Side-chain replacements in a nanobody against BioG

The surface this nanobody covers on BioG, a biotin synthesis protein from Porphyromonas, is mostly helical, with loops at its edges. It combines a hydrophobic patch with both acidic and basic side chains.

Target sequence: MNTLLHQYSSDIKAERLLIYFTGWGTTPEVVGHLSVPEGWDYLTCWDYTTLKDGDLPDLSQYRKVIVVAWSMGVWAADKLAHLFPEDTYGVAINGTPLPMHNDYGIPDLIFQGTLDGLNDENRARFDRRMCGGKSLLALYQSFSARSTDDLRDELLSVYEQVKGLDASTPSLAWRKAYVGTKDLIVPPDNQTNYWSRFGTEVRILDDIGHYPFTLFATWDEVL

Starting nanobody sequence: QVQLQESGGGLVQAGGSLRLSCAASGRTERITIMAWFRQTPGKEREFVAAIFWEDDYTLYADSVKGRLTISRGNAKNTVSLQMNVLKPDDTAVYYCAANIFSGNRYREYWGQGTQVTVSS

Folding the sequences together gives this model.
Amino acid sequence: MNTLLHQYSSDIKAERLLIYFTGWGTTPEVVGHLSVPEGWDYLTCWDYTTLKDGDLPDLSQYRKVIVVAWSMGVWAADKLAHLFPEDTYGVAINGTPLPMHNDYGIPDLIFQGTLDGLNDENRARFDRRMCGGKSLLALYQSFSARSTDDLRDELLSVYEQVKGLDASTPSLAWRKAYVGTKDLIVPPDNQTNYWSRFGTEVRILDDIGHYPFTLFATWDEVL
Amino acid sequence: QVQLQESGGGLVQAGGSLRLSCAASGRTERITIMAWFRQTPGKEREFVAAIFWEDDYTLYADSVKGRLTISRGNAKNTVSLQMNVLKPDDTAVYYCAANIFSGNRYREYWGQGTQVTVSS
Repeated sequence: MNTLLHQYSSDIKAERLLIYFTGWGTTPEVVGHLSVPEGWDYLTCWDYTTLKDGDLPDLSQYRKVIVVAWSMGVWAADKLAHLFPEDTYGVAINGTPLPMHNDYGIPDLIFQGTLDGLNDENRARFDRRMCGGKSLLALYQSFSARSTDDLRDELLSVYEQVKGLDASTPSLAWRKAYVGTKDLIVPPDNQTNYWSRFGTEVRILDDIGHYPFTLFATWDEVL
Repeated sequence: QVQLQESGGGLVQAGGSLRLSCAASGRTERITIMAWFRQTPGKEREFVAAIFWEDDYTLYADSVKGRLTISRGNAKNTVSLQMNVLKPDDTAVYYCAANIFSGNRYREYWGQGTQVTVSS
């Protein structure tokens, strides 16, 4: 897993940290327009091809940590939850801790088909489904792209780790979950069913697809 | 009760063609995806092709791209797999699968399979 720490100040150690886990096949560039709360350090995480405890920096300086995770990033954040301070809470966006699950994630047939059929053409079609419209797709396509082979390696590694997982109580304290009603990647009903079963507050984003970040200018609006 | 029924399998010479069909019947409230998988004895099932019901978006395994075509059938709740330029390596049992919203949840359904045999 790749990480980038953005420090609020070079002179004063921040006591507050926001951690962002991005979605499959993306980089933190896709949320680069969102302003970080003043006085907070900001850690971004992407590429879950390998996911190890040592991939996170030492968090001992922070008195408060908040986690925000998008799509597959929800699984990644939940898997690393034992590394966060005890009172850390999460905000999920268009995802659950079960990336592949017929009831609570991407249905098995869809996940397998996306992995086994992954190529440049089908990747472009996936991005279209994720964005849901020409303007949002054009914005998404303006970001730096990872290679299709890199995306395949990530998705294969996640598939091998999550196939056959049963639903269980999440490891991280998820305070709220945003669910886009037009999410064509992770079925909205599967998301709401997961979060309702485990007692997380669901926030419905009406008429919004899988990539919802143009709704917001600041992370404070999400948190 | 949802059931998937495959048809159109058989014996064909290398370079030949077959058309498989699969029909979903019963309580099909909303089909999300229909897909074809194949399996040879002693191996795991492999993905062949899929079609999304909402927008006819198609996915293909690299091993079959350009030779096999998935499409919606003429009958309601059907999918077809047009198989061209068949090779002996295409010999397998072909399974239809679907993800269908029924009874307030998404469920995965499988057909019984149809044998495709490609002779050299």

All structures and outcomes here are computed rather than measured, so real binding may differ. Numbering runs sequentially along each chain and follows no antibody scheme. Each trial is made from, and compared with, the best design so far, called the parent sequence.

The first trial is A97I in CDR3, where the alanine rests against target Leu109. Once it is introduced, the nanobody is predicted to become a far weaker binder, and the alanine stays. No reliable pose emerges, but a plausible inference is that a branched side chain has no room here.

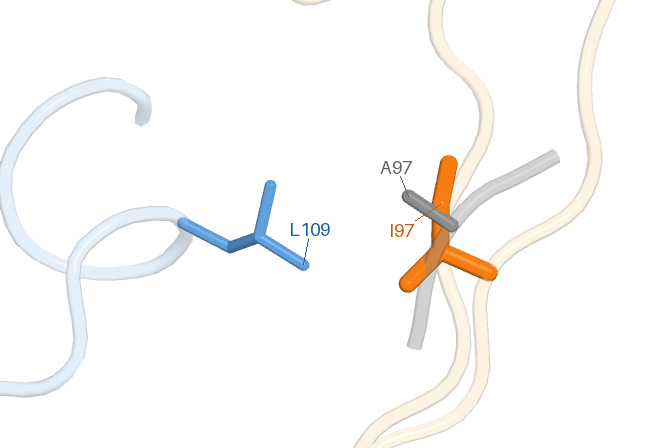
Close-up of A97I with target Leu109, showing the old side chain in gray, the new one in orange and the target in blue. Only one of the repeated predictions is pictured each time, with dashes for its possible hydrogen bonds; some don't hold up in repeat predictions, and the text doesn't count them.

Next comes I33V+L59T+Y106T. Binder Ile33 in CDR1 touches target Ile110, Leu59 in CDR2 lies on target Gly113 and Asn122, and Tyr106 in CDR3 covers target Pro187. Predicted binding suffers, and the set is dropped. The model cannot place this variant with confidence. Every replacement shrinks a packing side chain, which may cost buried surface, but none can be blamed individually.

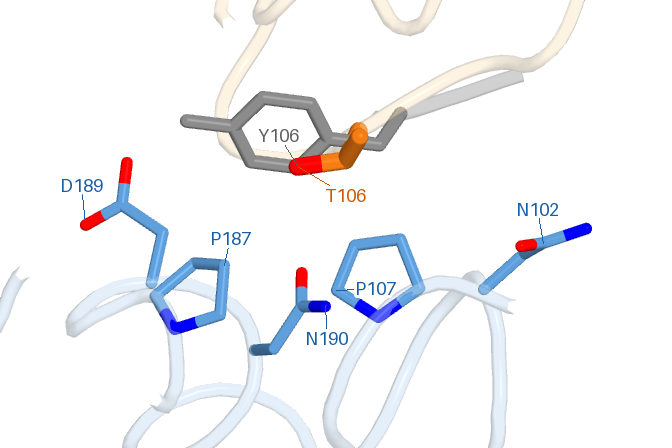
Close-up of Y106T with target Asn102, Pro107, Pro187, Asp189 and Asn190.

E54M replaces a CDR2 glutamate that only grazes target Leu184. It is expected to strongly disfavor complex formation and is not kept. There is no dependable pose, and so slight a contact does not explain the loss. The charge may matter, since CDR2 faces target Arg125 and Arg129.

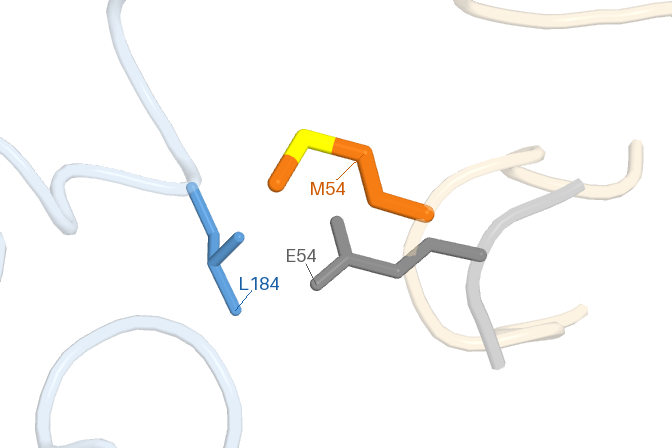
Close-up of E54M with target Leu184.

Y57K changes a CDR2 tyrosine that hydrogen-bonds to the backbone of target Asn122 and lies against target Arg125 and Arg129. The variant shows much poorer predicted binding and is set aside. Its placement is uncertain, but losing the ring while bringing a positive charge up to the arginines is probably unfavorable.

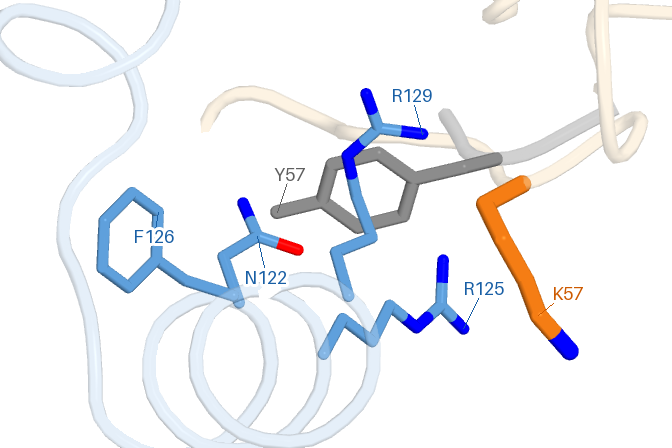
Close-up of Y57K with target Asn122, Arg125, Phe126 and Arg129.

E108S alters a CDR3 glutamate that hydrogen-bonds to target Asn102, touches target Leu109 and sits near target Asp108. In the model, this variant associates more readily than the parent sequence, and it is carried forward. The serine keeps the leucine contact and hydrogen-bonds to target Asp108, apparently turning a repulsion between acids into a favorable pairing.

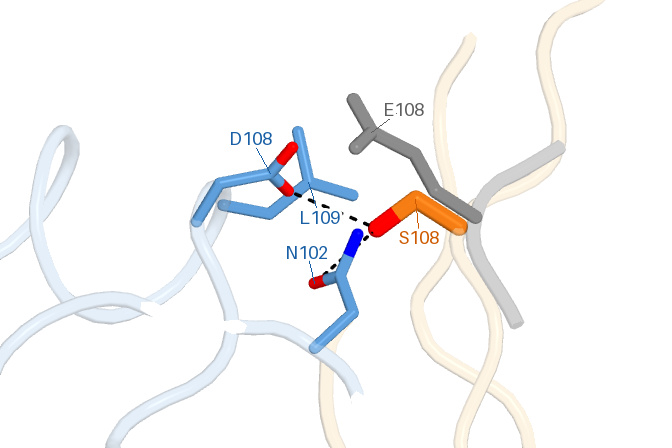
Close-up of E108S with target Asn102, Asp108 and Leu109.

E54D shortens the CDR2 glutamate that brushes target Leu184. With it in place, the nanobody becomes a tighter binder by prediction, and the aspartate is kept. It forms a salt bridge with target Arg129. Binder Asp55 and Phe52 gain contacts with target Arg125, while binder Phe52 and Tyr57 come off Arg129. Read alongside E54M, this suggests that the position needs a negative charge and that the shorter side chain places it better.

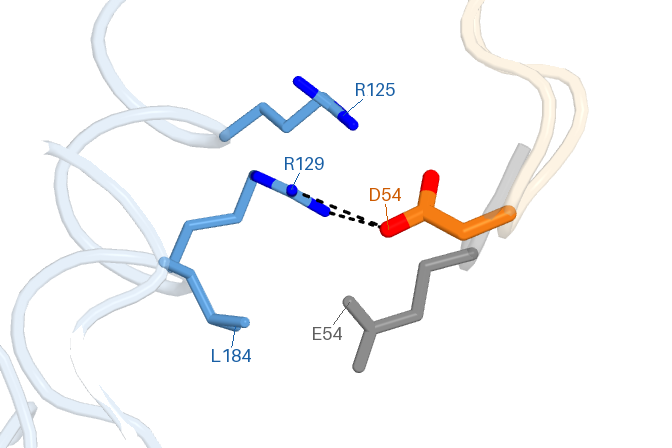
Close-up of E54D with target Arg125, Arg129 and Leu184.

F52L removes a CDR2 ring that sits on target Ile110 and Arg125. Computed binding is essentially unaffected, and the parent sequence stands. Leucine holds only the Ile110 contact, and binder Asp54 and Asp55 lose salt bridges to the arginines. New hydrogen bonds, from the binder's Thr58 backbone to target Arg125 and from binder Asp62 to target Asn119, may compensate.

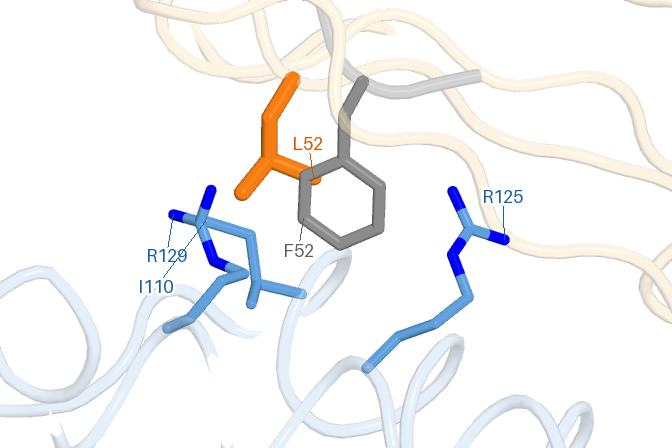
Close-up of F52L with target Ile110, Arg125 and Arg129.

N99M replaces a CDR3 asparagine that now hydrogen-bonds to target Asn102 and nestles against target Pro107 and Leu109. It is predicted to disfavor complex formation and is discarded. Methionine keeps the packing but loses the hydrogen bond, and binder Ser108 and Trp110 slip off target Leu109. The longer side chain may crowd its neighbors.

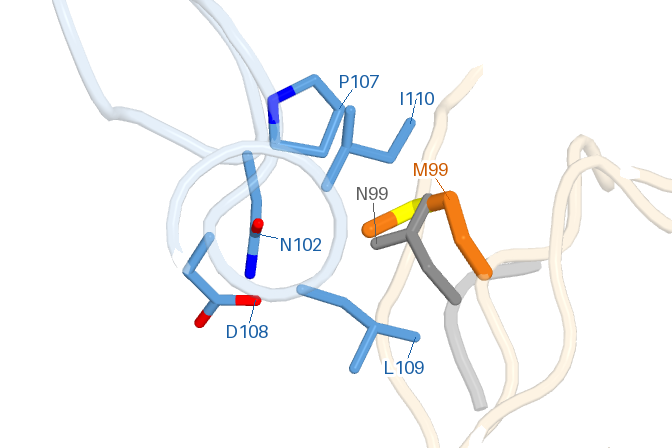
Close-up of N99M with target Asn102, Pro107, Asp108, Leu109 and Ile110.

D56G removes a CDR2 side chain with no lasting contact to the target. The variant shows better modelled binding and becomes the parent sequence. Glycine makes no stable contact either, so the contacts do not explain the gain. Extra backbone freedom in the loop is one possibility.

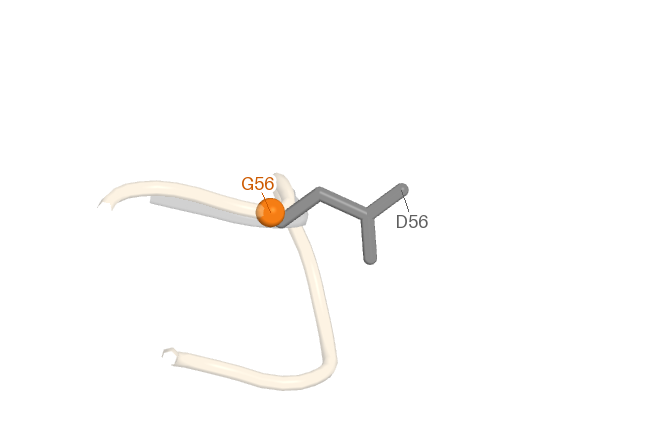
Close-up of D56G, with no target residue near enough to be drawn.

N99Q lengthens the binder asparagine that bonds to target Asn102 and touches target Pro107 and Leu109. This variant is expected to associate less readily than the parent sequence, so asparagine remains. Like methionine, glutamine preserves the packing and loses the hydrogen bond. Since it still carries an amide, length seems to matter more than polarity alone.

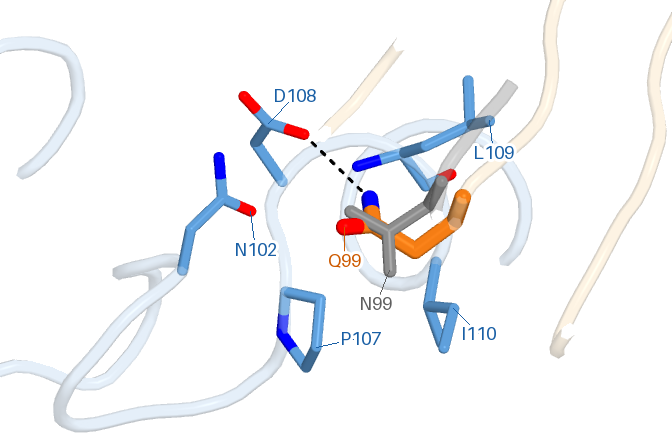
Close-up of N99Q with target Asn102, Pro107, Asp108, Leu109 and Ile110.

Y57L replaces the CDR2 tyrosine, which at this stage hydrogen-bonds to target Asn122 and leans on both it and target Arg125. Once leucine is introduced, the nanobody becomes a far weaker binder in the model, and the replacement is dropped. Leucine touches target Arg125 and Arg129 but leaves Asn122, and binder Asp54 and Asp55 lose their salt bridges to Arg125. Hydrophobic packing alone appears insufficient.

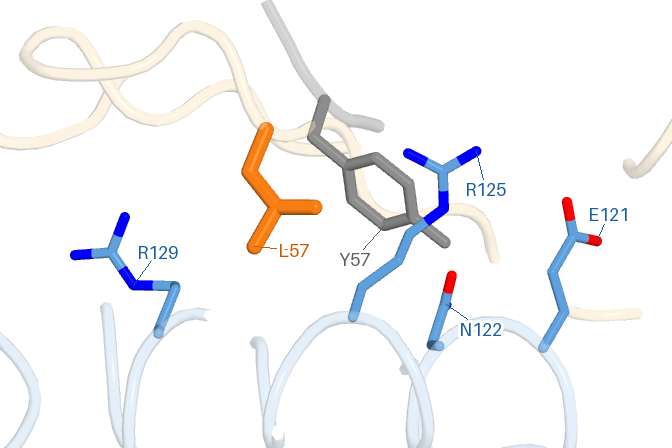
Close-up of Y57L with target Glu121, Asn122, Arg125 and Arg129.

F101K changes a CDR3 phenylalanine that scarcely reaches target Asp189. Predicted binding improves, and the lysine joins the parent sequence. It makes a salt bridge with that aspartate, so the gain probably comes from exchanging an underused ring for a complementary charge.

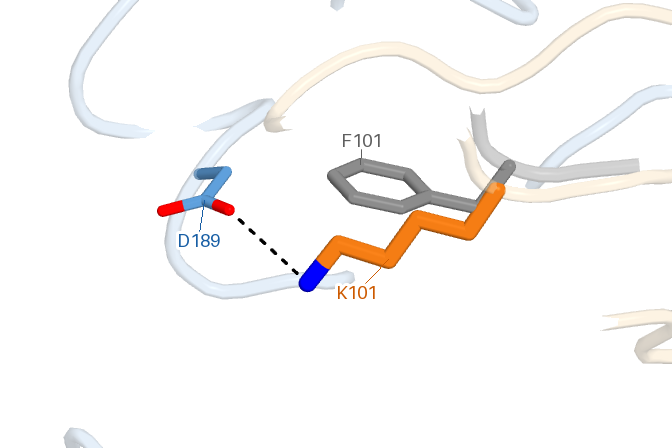
Close-up of F101K with target Asp189.

I33L+Y57L+N104R involves every CDR. Binder Ile33 lies on target Leu109 and Ile110, binder Tyr57 engages target Asn122 and Arg125, and Asn104 in CDR3 touches target Asp189. The combination is expected to strongly disfavor complex formation and is not retained. The new arginine forms a salt bridge with target Asp189 and hydrogen bonds to target Thr192 and Asn193. However, binder Leu33 holds only target Ile110, and CDR2 again loses Asn122 and the Arg125 salt bridges on the target. Y57L is the likeliest cause, given its effect alone.

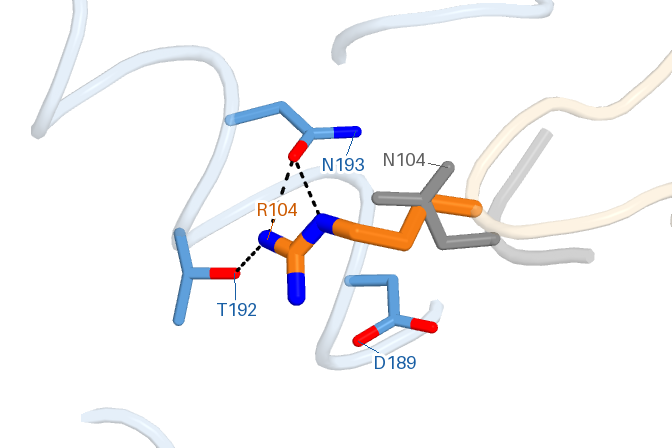
Close-up of N104R with target Asp189, Thr192 and Asn193.

Y57T puts a small hydroxyl-bearing residue in place of the binder tyrosine that spans target Asn122 and Arg125. The variant shows far poorer computed binding, and tyrosine stays. Threonine behaves much like leucine, touching the arginines and missing Asn122, while the salt bridges to Arg125 disappear. A hydroxyl presumably helps little without the reach and flat face of the ring.

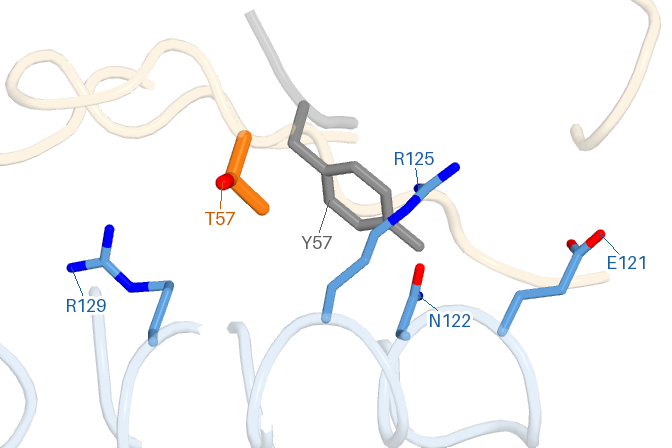
Close-up of Y57T with target Glu121, Asn122, Arg125 and Arg129.

In T32A+I33L+N104R, the outgoing CDR1 threonine skims target Ile110, the isoleucine covers target Leu109 and Ile110, and the CDR3 asparagine meets target Asp189. This variant is predicted to associate more readily than the parent sequence, and the whole set is kept. Binder Ala32 and Leu33 reproduce the old contacts, while binder Arg104 again pairs with target Asp189 and bonds to target Thr192 and Asn193. Binder Asn99 gains packing against target Pro107 and hydrogen bonds to target Asp108 and the Leu109 backbone, though binder Tyr57 loses its bond to the target's Asn122 backbone. The arginine is a plausible source of the gain, but no trial isolates it.

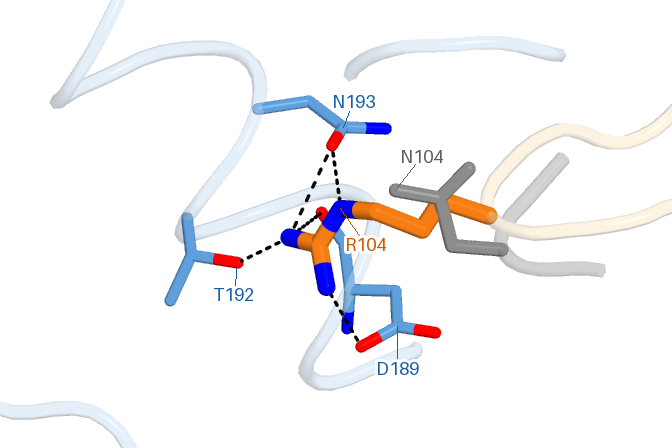
Close-up of N104R with target Asp189, Thr192 and Asn193.

The best design overall is therefore T32A+I33L+E54D+D56G+F101K+N104R+E108S. It is predicted to bind far better than the starting nanobody, and its interface is modelled with confidence.

Final sequence: QVQLQESGGGLVQAGGSLRLSCAASGRTERIALMAWFRQTPGKEREFVAAIFWDDGYTLYADSVKGRLTISRGNAKNTVSLQMNVLKPDDTAVYYCAANIKSGRRYRSYWGQGTQVTVSS

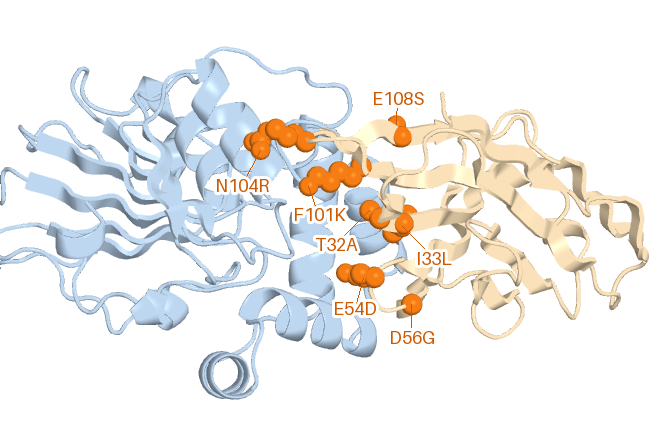
The whole final complex, with the target in pale blue, the binder in pale orange and the side chains that differ from the start as orange spheres.

The predictions favor a snug hydrophobic center surrounded by matched charges. Target Leu109 and Ile110 are covered by binder Leu33, Phe37, Phe52, Ala97 and Trp110, with binder Phe47 and Leu59 over target Gly113 and binder Tyr106 on target Pro107 and Pro187. Among the residues tried, binder position 97 does best with a small side chain and position 99 with a short amide, while position 52 tolerates leucine. Position 57 strongly prefers tyrosine, lying against target Asn122 and Arg125.

Around that center, the model favors aspartates at binder positions 54 and 55, facing target Arg125 and Arg129. In CDR3 it favors basic residues, with Lys101 and Arg104 facing target Asp189 and Arg105 and Arg107 facing target Asp103, along with a small neutral hydrogen-bonding residue at position 108. The changes to avoid in the binder are bulk at 97, extra length at 99, loss of the acid at 54 or the tyrosine at 57, an acid beside target Asp108, and shrinking positions 33, 59 and 106 together.